# Side-chain swaps in a nanobody against a MarR regulator

The target is a DNA-binding MarR family transcriptional regulator from Comamonadaceae.

Target sequence: MPTPPAPHAADAAGPERPACTYTTAHQLARLVRQHYDAELGAIGLRATQYRLLVEILAHGPVRPCDLAERMSLSPSTLTRNLKPLIAAGWVDLGPGLDGRTRSVCITAAGRSKCAEGRPRWSLAQAKVHRLIGSRQVGALHALVGQCLTSISAAAE

Starting nanobody, numbered sequentially along the chain: QVQLVESGGGLVQAGGSLRLSCAASRSISTPFLMGWYRQAPGKQRELVADIALGGNTNYADSVKGRFTIARDNAKNTAYLQMNSLKPEDTAVYYCNADWDLYAPQELWGQGTQVTVSS

Here is the predicted structure of the unmutated complex.
Amino acid sequence: MPTPPAPHAADAAGPERPACTYTTAHQLARLVRQHYDAELGAIGLRATQYRLLVEILAHGPVRPCDLAERMSLSPSTLTRNLKPLIAAGWVDLGPGLDGRTRSVCITAAGRSKCAEGRPRWSLAQAKVHRLIGSRQVGALHALVGQCLTSISAAAE
Amino acid sequence: QVQLVESGGGLVQAGGSLRLSCAASRSISTPFLMGWYRQAPGKQRELVADIALGGNTNYADSVKGRFTIARDNAKNTAYLQMNSLKPEDTAVYYCNADWDLYAPQELWGQGTQVTVSS
Repeated sequence: MPTPPAPHAADAAGPERPACTYTTAHQLARLVRQHYDAELGAIGLRATQYRLLVEILAHGPVRPCDLAERMSLSPSTLTRNLKPLIAAGWVDLGPGLDGRTRSVCITAAGRSKCAEGRPRWSLAQAKVHRLIGSRQVGALHALVGQCLTSISAAAE
Repeated sequence: QVQLVESGGGLVQAGGSLRLSCAASRSISTPFLMGWYRQAPGKQRELVADIALGGNTNYADSVKGRFTIARDNAKNTAYLQMNSLKPEDTAVYYCNADWDLYAPQELWGQGTQVTVSS
């Protein structure tokens, strides 16, 4: 797919039209995440870190490979994202129940961090829903869900 | 409609034991988090213990070593075994269940009185 050169001389024209699905989805995700990052920044977290902590709280003890799959992350991305949480003392990576595999689990400090983050996440979500409009958020979730099902089925 | 069905409270002498249970009736999904809070007269509701879907547990310092929480995910039920009860454990115990840790989707039981006599 060729990316056209930036229309430097035509930037006074109407809105840019890269109707590319990737670009459109990426821009929306980035702008939405910025609202969550803004709220979580007050307690020293990013949205991706809070999501990871909550998933570990809910589903731990869990193998790193299973956690990566659950979150649609590559193993290397998960390992990179776990490092600062382990260094902060919020997450432990240790032997699993069978002693042969490693297991990710949340610590008491990590639970406290989740509790700090939850009202911040709710505030960011309320703001995003207000900016977009609740009816439009519902339609967006339904459409994205349909798209995810279609794209995931093709990969199988 | 999902309801939390609580049982197991009552009056017990100091040093005694009680076992609370809480079932999420008619729920087709398993709560991510189940647990108990308690509220003594004139005090704020405080966490006693909770347990996550994966088995992680959390206890208030005042009950560690005396209380044990467990869950049966097939029955959507949590249990709180309370041993070595003290008069300061006297409170209304509220079951709590939470289906969405990203946004509020939680439910509270009506509460169960636990009274520990000295």

All structures and binding effects here are computed predictions, not laboratory measurements.

## Mutant 1

The binder swaps are Leu33 to Tyr and Leu101 to Val. Leu33 grazes target Arg111, while Leu101, in CDR3, rests on target Val54 and Ala58. Predicted affinity is far lower, so the starting nanobody remains the working design. No reliable pose emerges to show which swap is responsible.

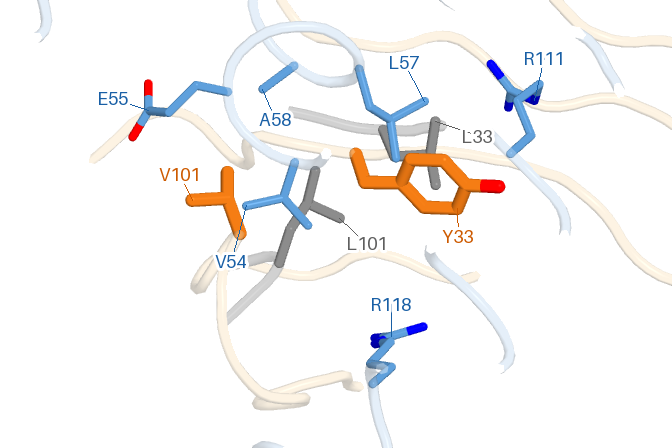
Leu101 to Val and Leu33 to Tyr (old side chains gray, new orange), with target Val54, Ala58 and Arg111 (blue). Here and below, any dashes link polar atoms that lie close in one sampled model; the text goes by what most predictions agree on, which may be fewer bonds.

## Mutant 2

Asn56 to Ser changes a CDR2 residue skimming target Leu57, Ile106 and Arg111; Leu101 to Phe revisits the Val54 contact. Predicted affinity is essentially unchanged, and neither swap is kept. Ser56 hydrogen-bonds to target Arg111, and Phe101 trades target Ala58 for Leu57 and a backbone bond to Tyr50, apparently without net benefit.

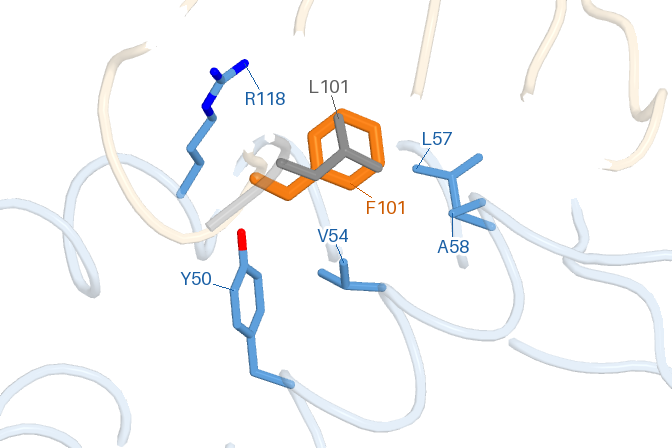
Leu101 to Phe, with target Tyr50, Val54, Leu57 and Ala58.

## Mutant 3

Leu101 to Lys puts a charge beside target Val54, and Ala103 to Val alters a residue whose backbone bonds to target Arg118. The mutant is predicted to bind better and becomes the working design.

Lys101 keeps leucine's packing, adding a salt bridge to target Glu55 and a hydrogen bond to His59. Val103 meets target Gln125. Lysine's hydrocarbon stem and charged tip plausibly suit this acid-edged hydrophobic patch, though either swap may contribute.

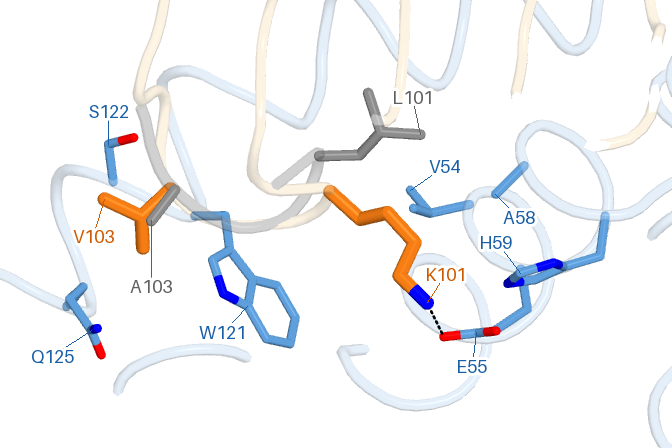
Leu101 to Lys and Ala103 to Val, with target Glu55, His59 and Gln125.

## Mutant 4

Leu53 to Ser and Thr57 to Ala, both at marginal contacts, accompany Val103 to Gly, opposite target Gln125. Predicted affinity is much lower. Gly103's backbone bonds to target Arg118, but the Gln125 contact disappears, as does binder Pro104's packing against Arg118. Glycine may loosen CDR3.

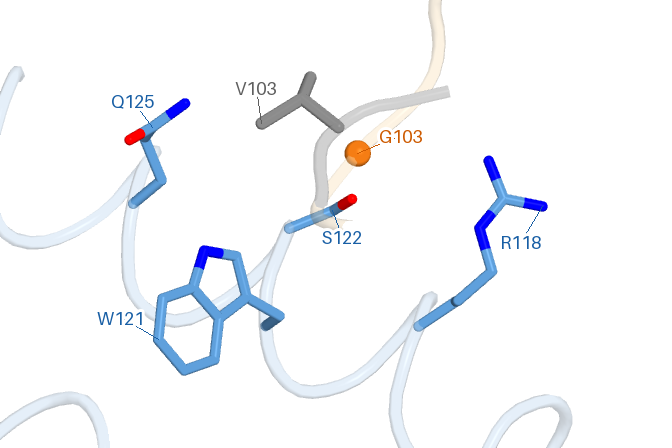
Val103 to Gly, with target Arg118 and Gln125.

## Mutant 5

Leu53 to Ser, at the edge of target Ala58 and His59, now joins Val103 to Pro, at the Gln125 contact. This pair is predicted to bind worse. Ser53 bonds to target Ala58, but Pro103 finds no lasting partner, and binder Asp100 and Lys101 lose their respective links to target Arg118 and Glu55. Proline may distort the loop.

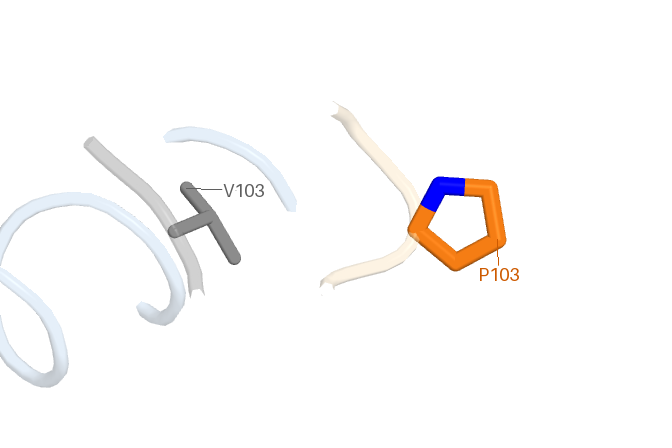
Val103 to Pro, with the old binder laid onto the new pose.

## Mutant 6

The swaps are Asn56 to Ser, Val103 to Pro and Gln105 to Arg. Val103 lies against target Gln125; Asn56 and Gln105 brush target Arg111 and Arg118, respectively. Predicted affinity is lower. The pose shifts, and although Ser56 bonds to target Arg111 and binder Glu106 pairs with target Arg118, Pro103 and Arg105 go unpartnered. Binder Asp100 again loses its bond, consistent with proline disturbing CDR3.

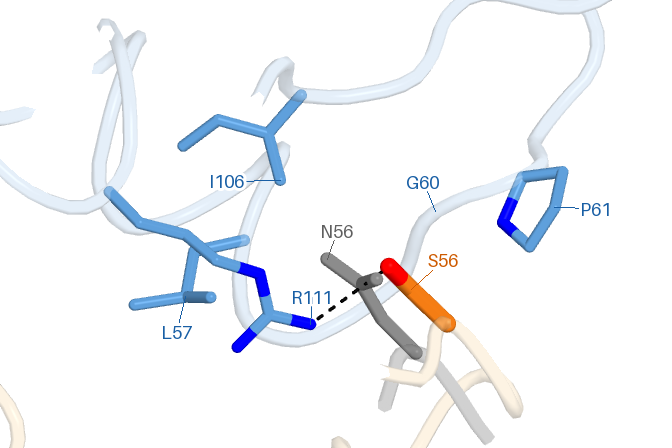
Asn56 to Ser, with target Leu57, Ile106 and Arg111.

## Mutant 7

Leu33 to Arg and Asn56 to Ser alter light contacts with target Arg111; Gly54 to Leu replaces a residue bonded backbone-to-backbone with target Ala58. The result is predicted to bind far worse and has no dependable pose. Leucine may crowd that close approach, or Arg33 may repel target Arg111.

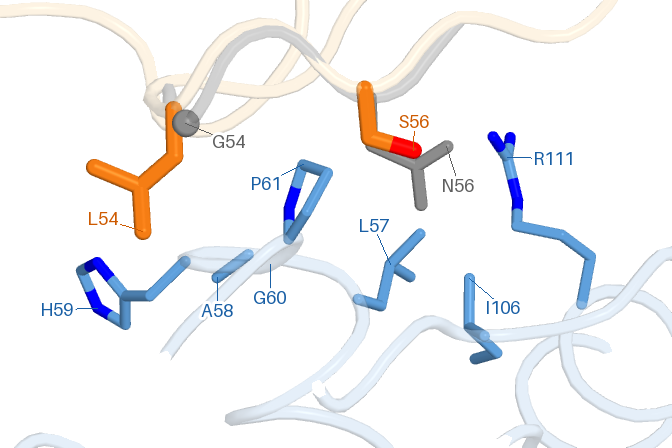
Gly54 to Leu and Asn56 to Ser, laid onto the earlier pose, with target Ala58 and Arg111.

## Mutant 8

Asn58 to Leu changes a binder residue resting on target Arg111. Asp98 to Gln and Asp100 to Ile change the salt-bridge and backbone partners of target Arg118. Predicted affinity is far lower. The complex cannot be placed confidently, but losing negative charge beside an arginine is a plausible cause.

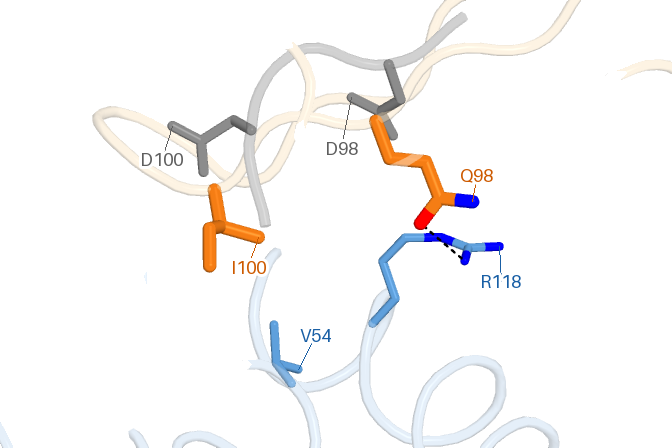
Asp100 to Ile and Asp98 to Gln, with target Val54 and Arg118.

## Mutant 9

CDR2 receives Ala52 to Tyr, Gly54 to Ala and Asn56 to Lys. Ala52 and Gly54 contact target Ala58, while Asn56 grazes target Arg111. This mutant is predicted to bind much worse, with no convincing pose. Added bulk may not fit, and lysine may repel the arginine.

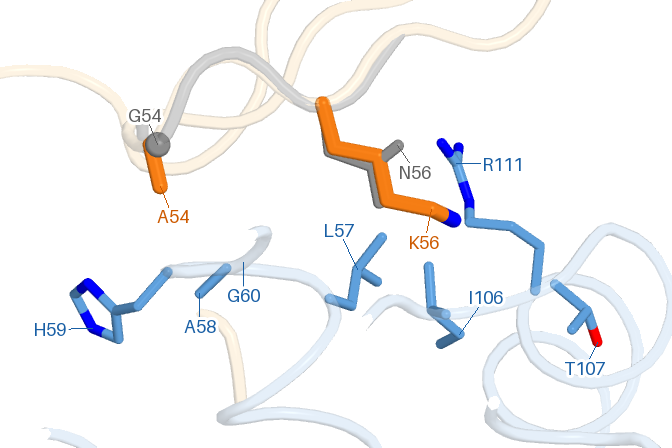
Asn56 to Lys and Gly54 to Ala, laid onto the earlier pose, with target Ala58 and Arg111.

## Mutant 10

Leu53 to Ser comes with Asn56 to Phe. Leu53 only skims target Ala58 and His59, and Asn56 sits loosely by target Leu57, Ile106 and Arg111. Predicted affinity is higher, and both swaps enter the working design.

Phe56 nestles against target Leu57, Ile106, Thr107 and Arg111, while Ser53 hydrogen-bonds to target Ala58's backbone. The ring probably covers surface that asparagine leaves underused, though the two contributions cannot be separated.

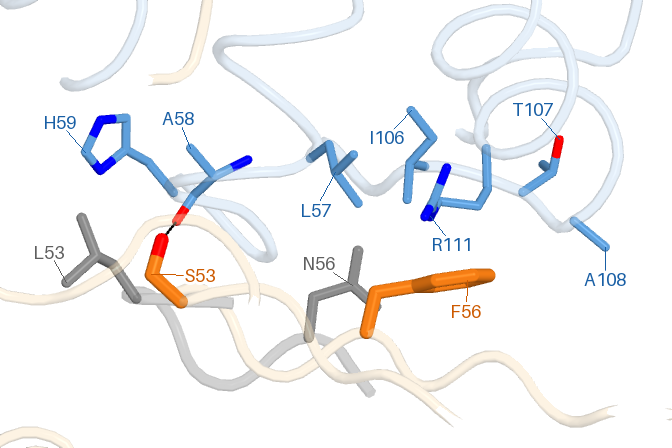
Asn56 to Phe and Leu53 to Ser, with target Leu57, Ala58, Ile106 and Arg111.

## Mutant 11

Ser53 to Ile and Lys101 to Arg replace polar partners of target Ala58 and Glu55. The pair is predicted to bind worse. Arg101 preserves the salt bridge, but Ile53 cannot make serine's hydrogen bond, and binder Gly54 loses its own bond to target Ala58. The cost may therefore lie in CDR2.

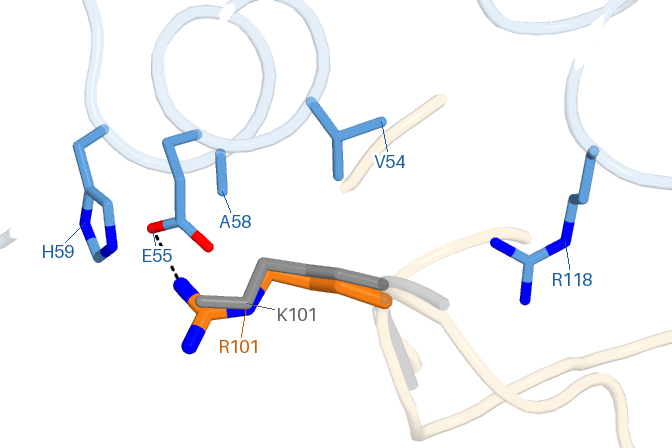
Lys101 to Arg, with target Val54, Glu55 and His59.

## Mutant 12

Asp50 to Gly changes the salt-bridge partner of target Arg111. Tyr102 to Trp enlarges a ring that sits against target Arg51, Val54 and Trp121 and bonds to Glu55. Predicted affinity is much lower. Without a trustworthy pose, the missing charge and the bulkier, hydroxyl-free ring are both suspects.

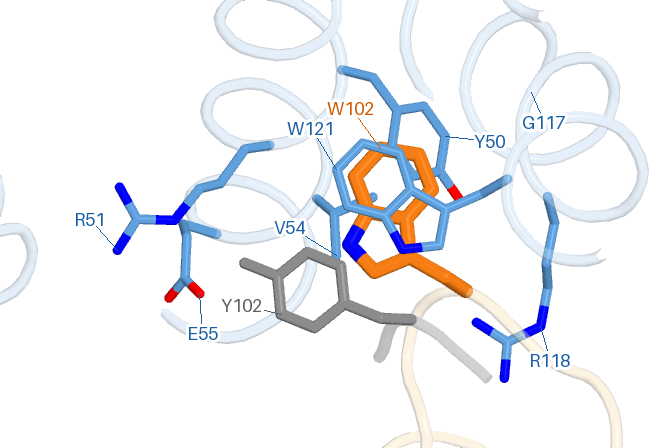
Tyr102 to Trp, laid onto the earlier pose, with target Arg51, Glu55 and Trp121.

## Mutant 13

Next come Phe32 to Tyr and Lys101 to Tyr. Phe32 covers target Val54, Leu57, Ala58 and Arg118; Lys101 pairs with target Glu55. The mutant is predicted to bind far worse, and its placement is uncertain. Burying a hydroxyl or giving up the salt bridge could explain this.

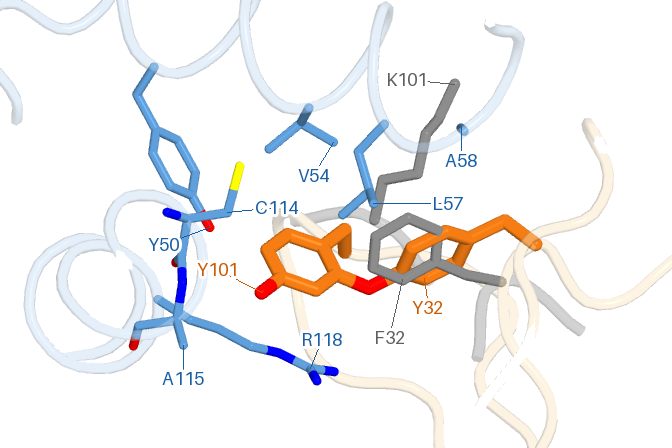
Lys101 to Tyr and Phe32 to Tyr, with target Val54, Leu57 and Ala58.

## Mutant 14

Ser53 to Ile, at the bond to target Ala58, accompanies Lys101 to Gly, opposite target Val54 and Glu55. Predicted affinity is far lower. No reliable pose results, perhaps because both side-chain polar links vanish along with lysine's packing.

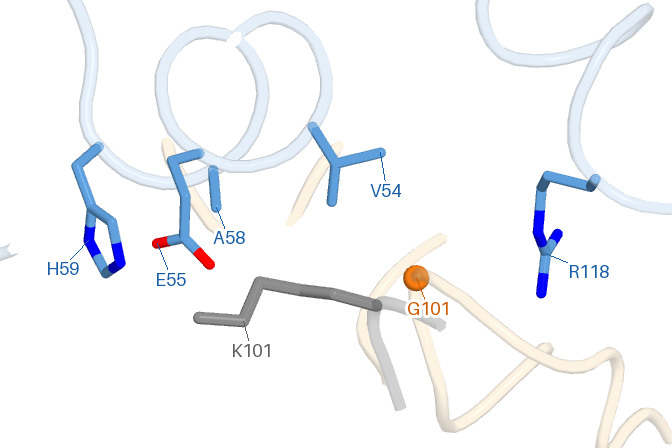
Lys101 to Gly, with target Val54, Glu55 and Ala58.

## Mutant 15

The swaps are Leu33 to Ile, Thr57 to Ala and Trp99 to Ile. Leu33 brushes target Arg111; the others have no persistent target contact. Predicted to bind better, this mutant becomes the working design.

The new residues add no contacts. Elsewhere, binder Tyr102 gains a backbone bond to target Trp121, while Val103 leaves target Gln125. The contacts do not clearly explain the gain.

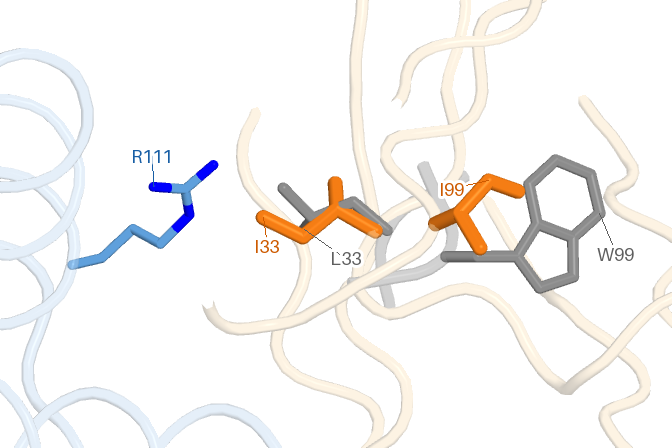
Leu33 to Ile and Trp99 to Ile, with target Arg111.

## Mutant 16

Phe56 to Asn removes the ring lying against target Leu57, Ile106 and their neighbors; Asp100 to Gly alters a backbone partner of target Arg118. Predicted affinity is much lower, with no dependable pose. Lost packing and a floppier CDR3 may both contribute.

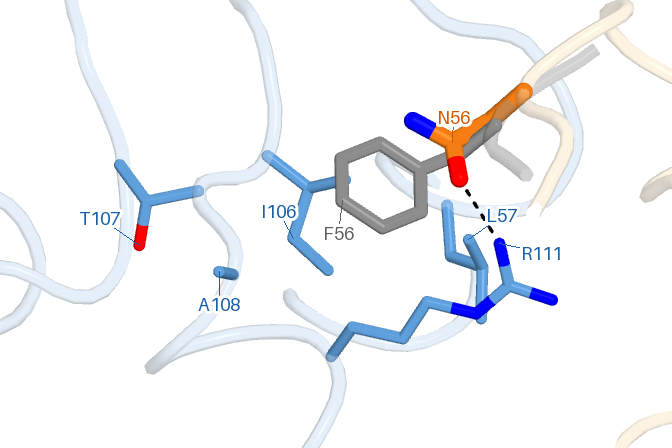
Phe56 to Asn, with target Leu57, Ile106 and Arg111.

## What the predictions favor

Mutant 15 is the best design, predicted to bind far better than the start, with a confidently modelled interface. It carries Leu33 to Ile, Leu53 to Ser, Asn56 to Phe, Thr57 to Ala, Trp99 to Ile, Leu101 to Lys and Ala103 to Val.

Final sequence: QVQLVESGGGLVQAGGSLRLSCAASRSISTPFIMGWYRQAPGKQRELVADIASGGFANYADSVKGRFTIARDNAKNTAYLQMNSLKPEDTAVYYCNADIDKYVPQELWGQGTQVTVSS

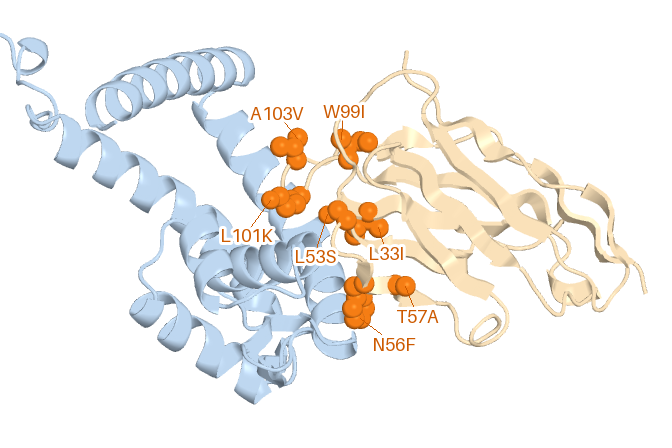
The final complex, with the target pale blue, the binder pale orange and changed side chains as orange spheres.

The predictions favor hydrophobic cover for target Val54, Leu57 and Ala58, supplied by binder Phe32, Ala52 and the stem of Lys101, with Phe56 extending it toward target Ile106. They also favor complementary charges: binder Asp50 against target Arg111, Asp98 against Arg118, and Lys101 against Glu55. Binder Tyr102 supplies both a packing ring and hydrogen bonds. Small residues at binder positions 53 and 54, serine and glycine, bond to target Ala58's backbone, while binder Asp100's backbone holds target Arg118.

Because swaps always come in groups, the warnings are tentative. The predictions disfavor adding bulk at binder positions 52 to 54, removing the interface aspartates, enlarging the rings at 32 or 102, and placing glycine or proline at the CDR3 positions tested.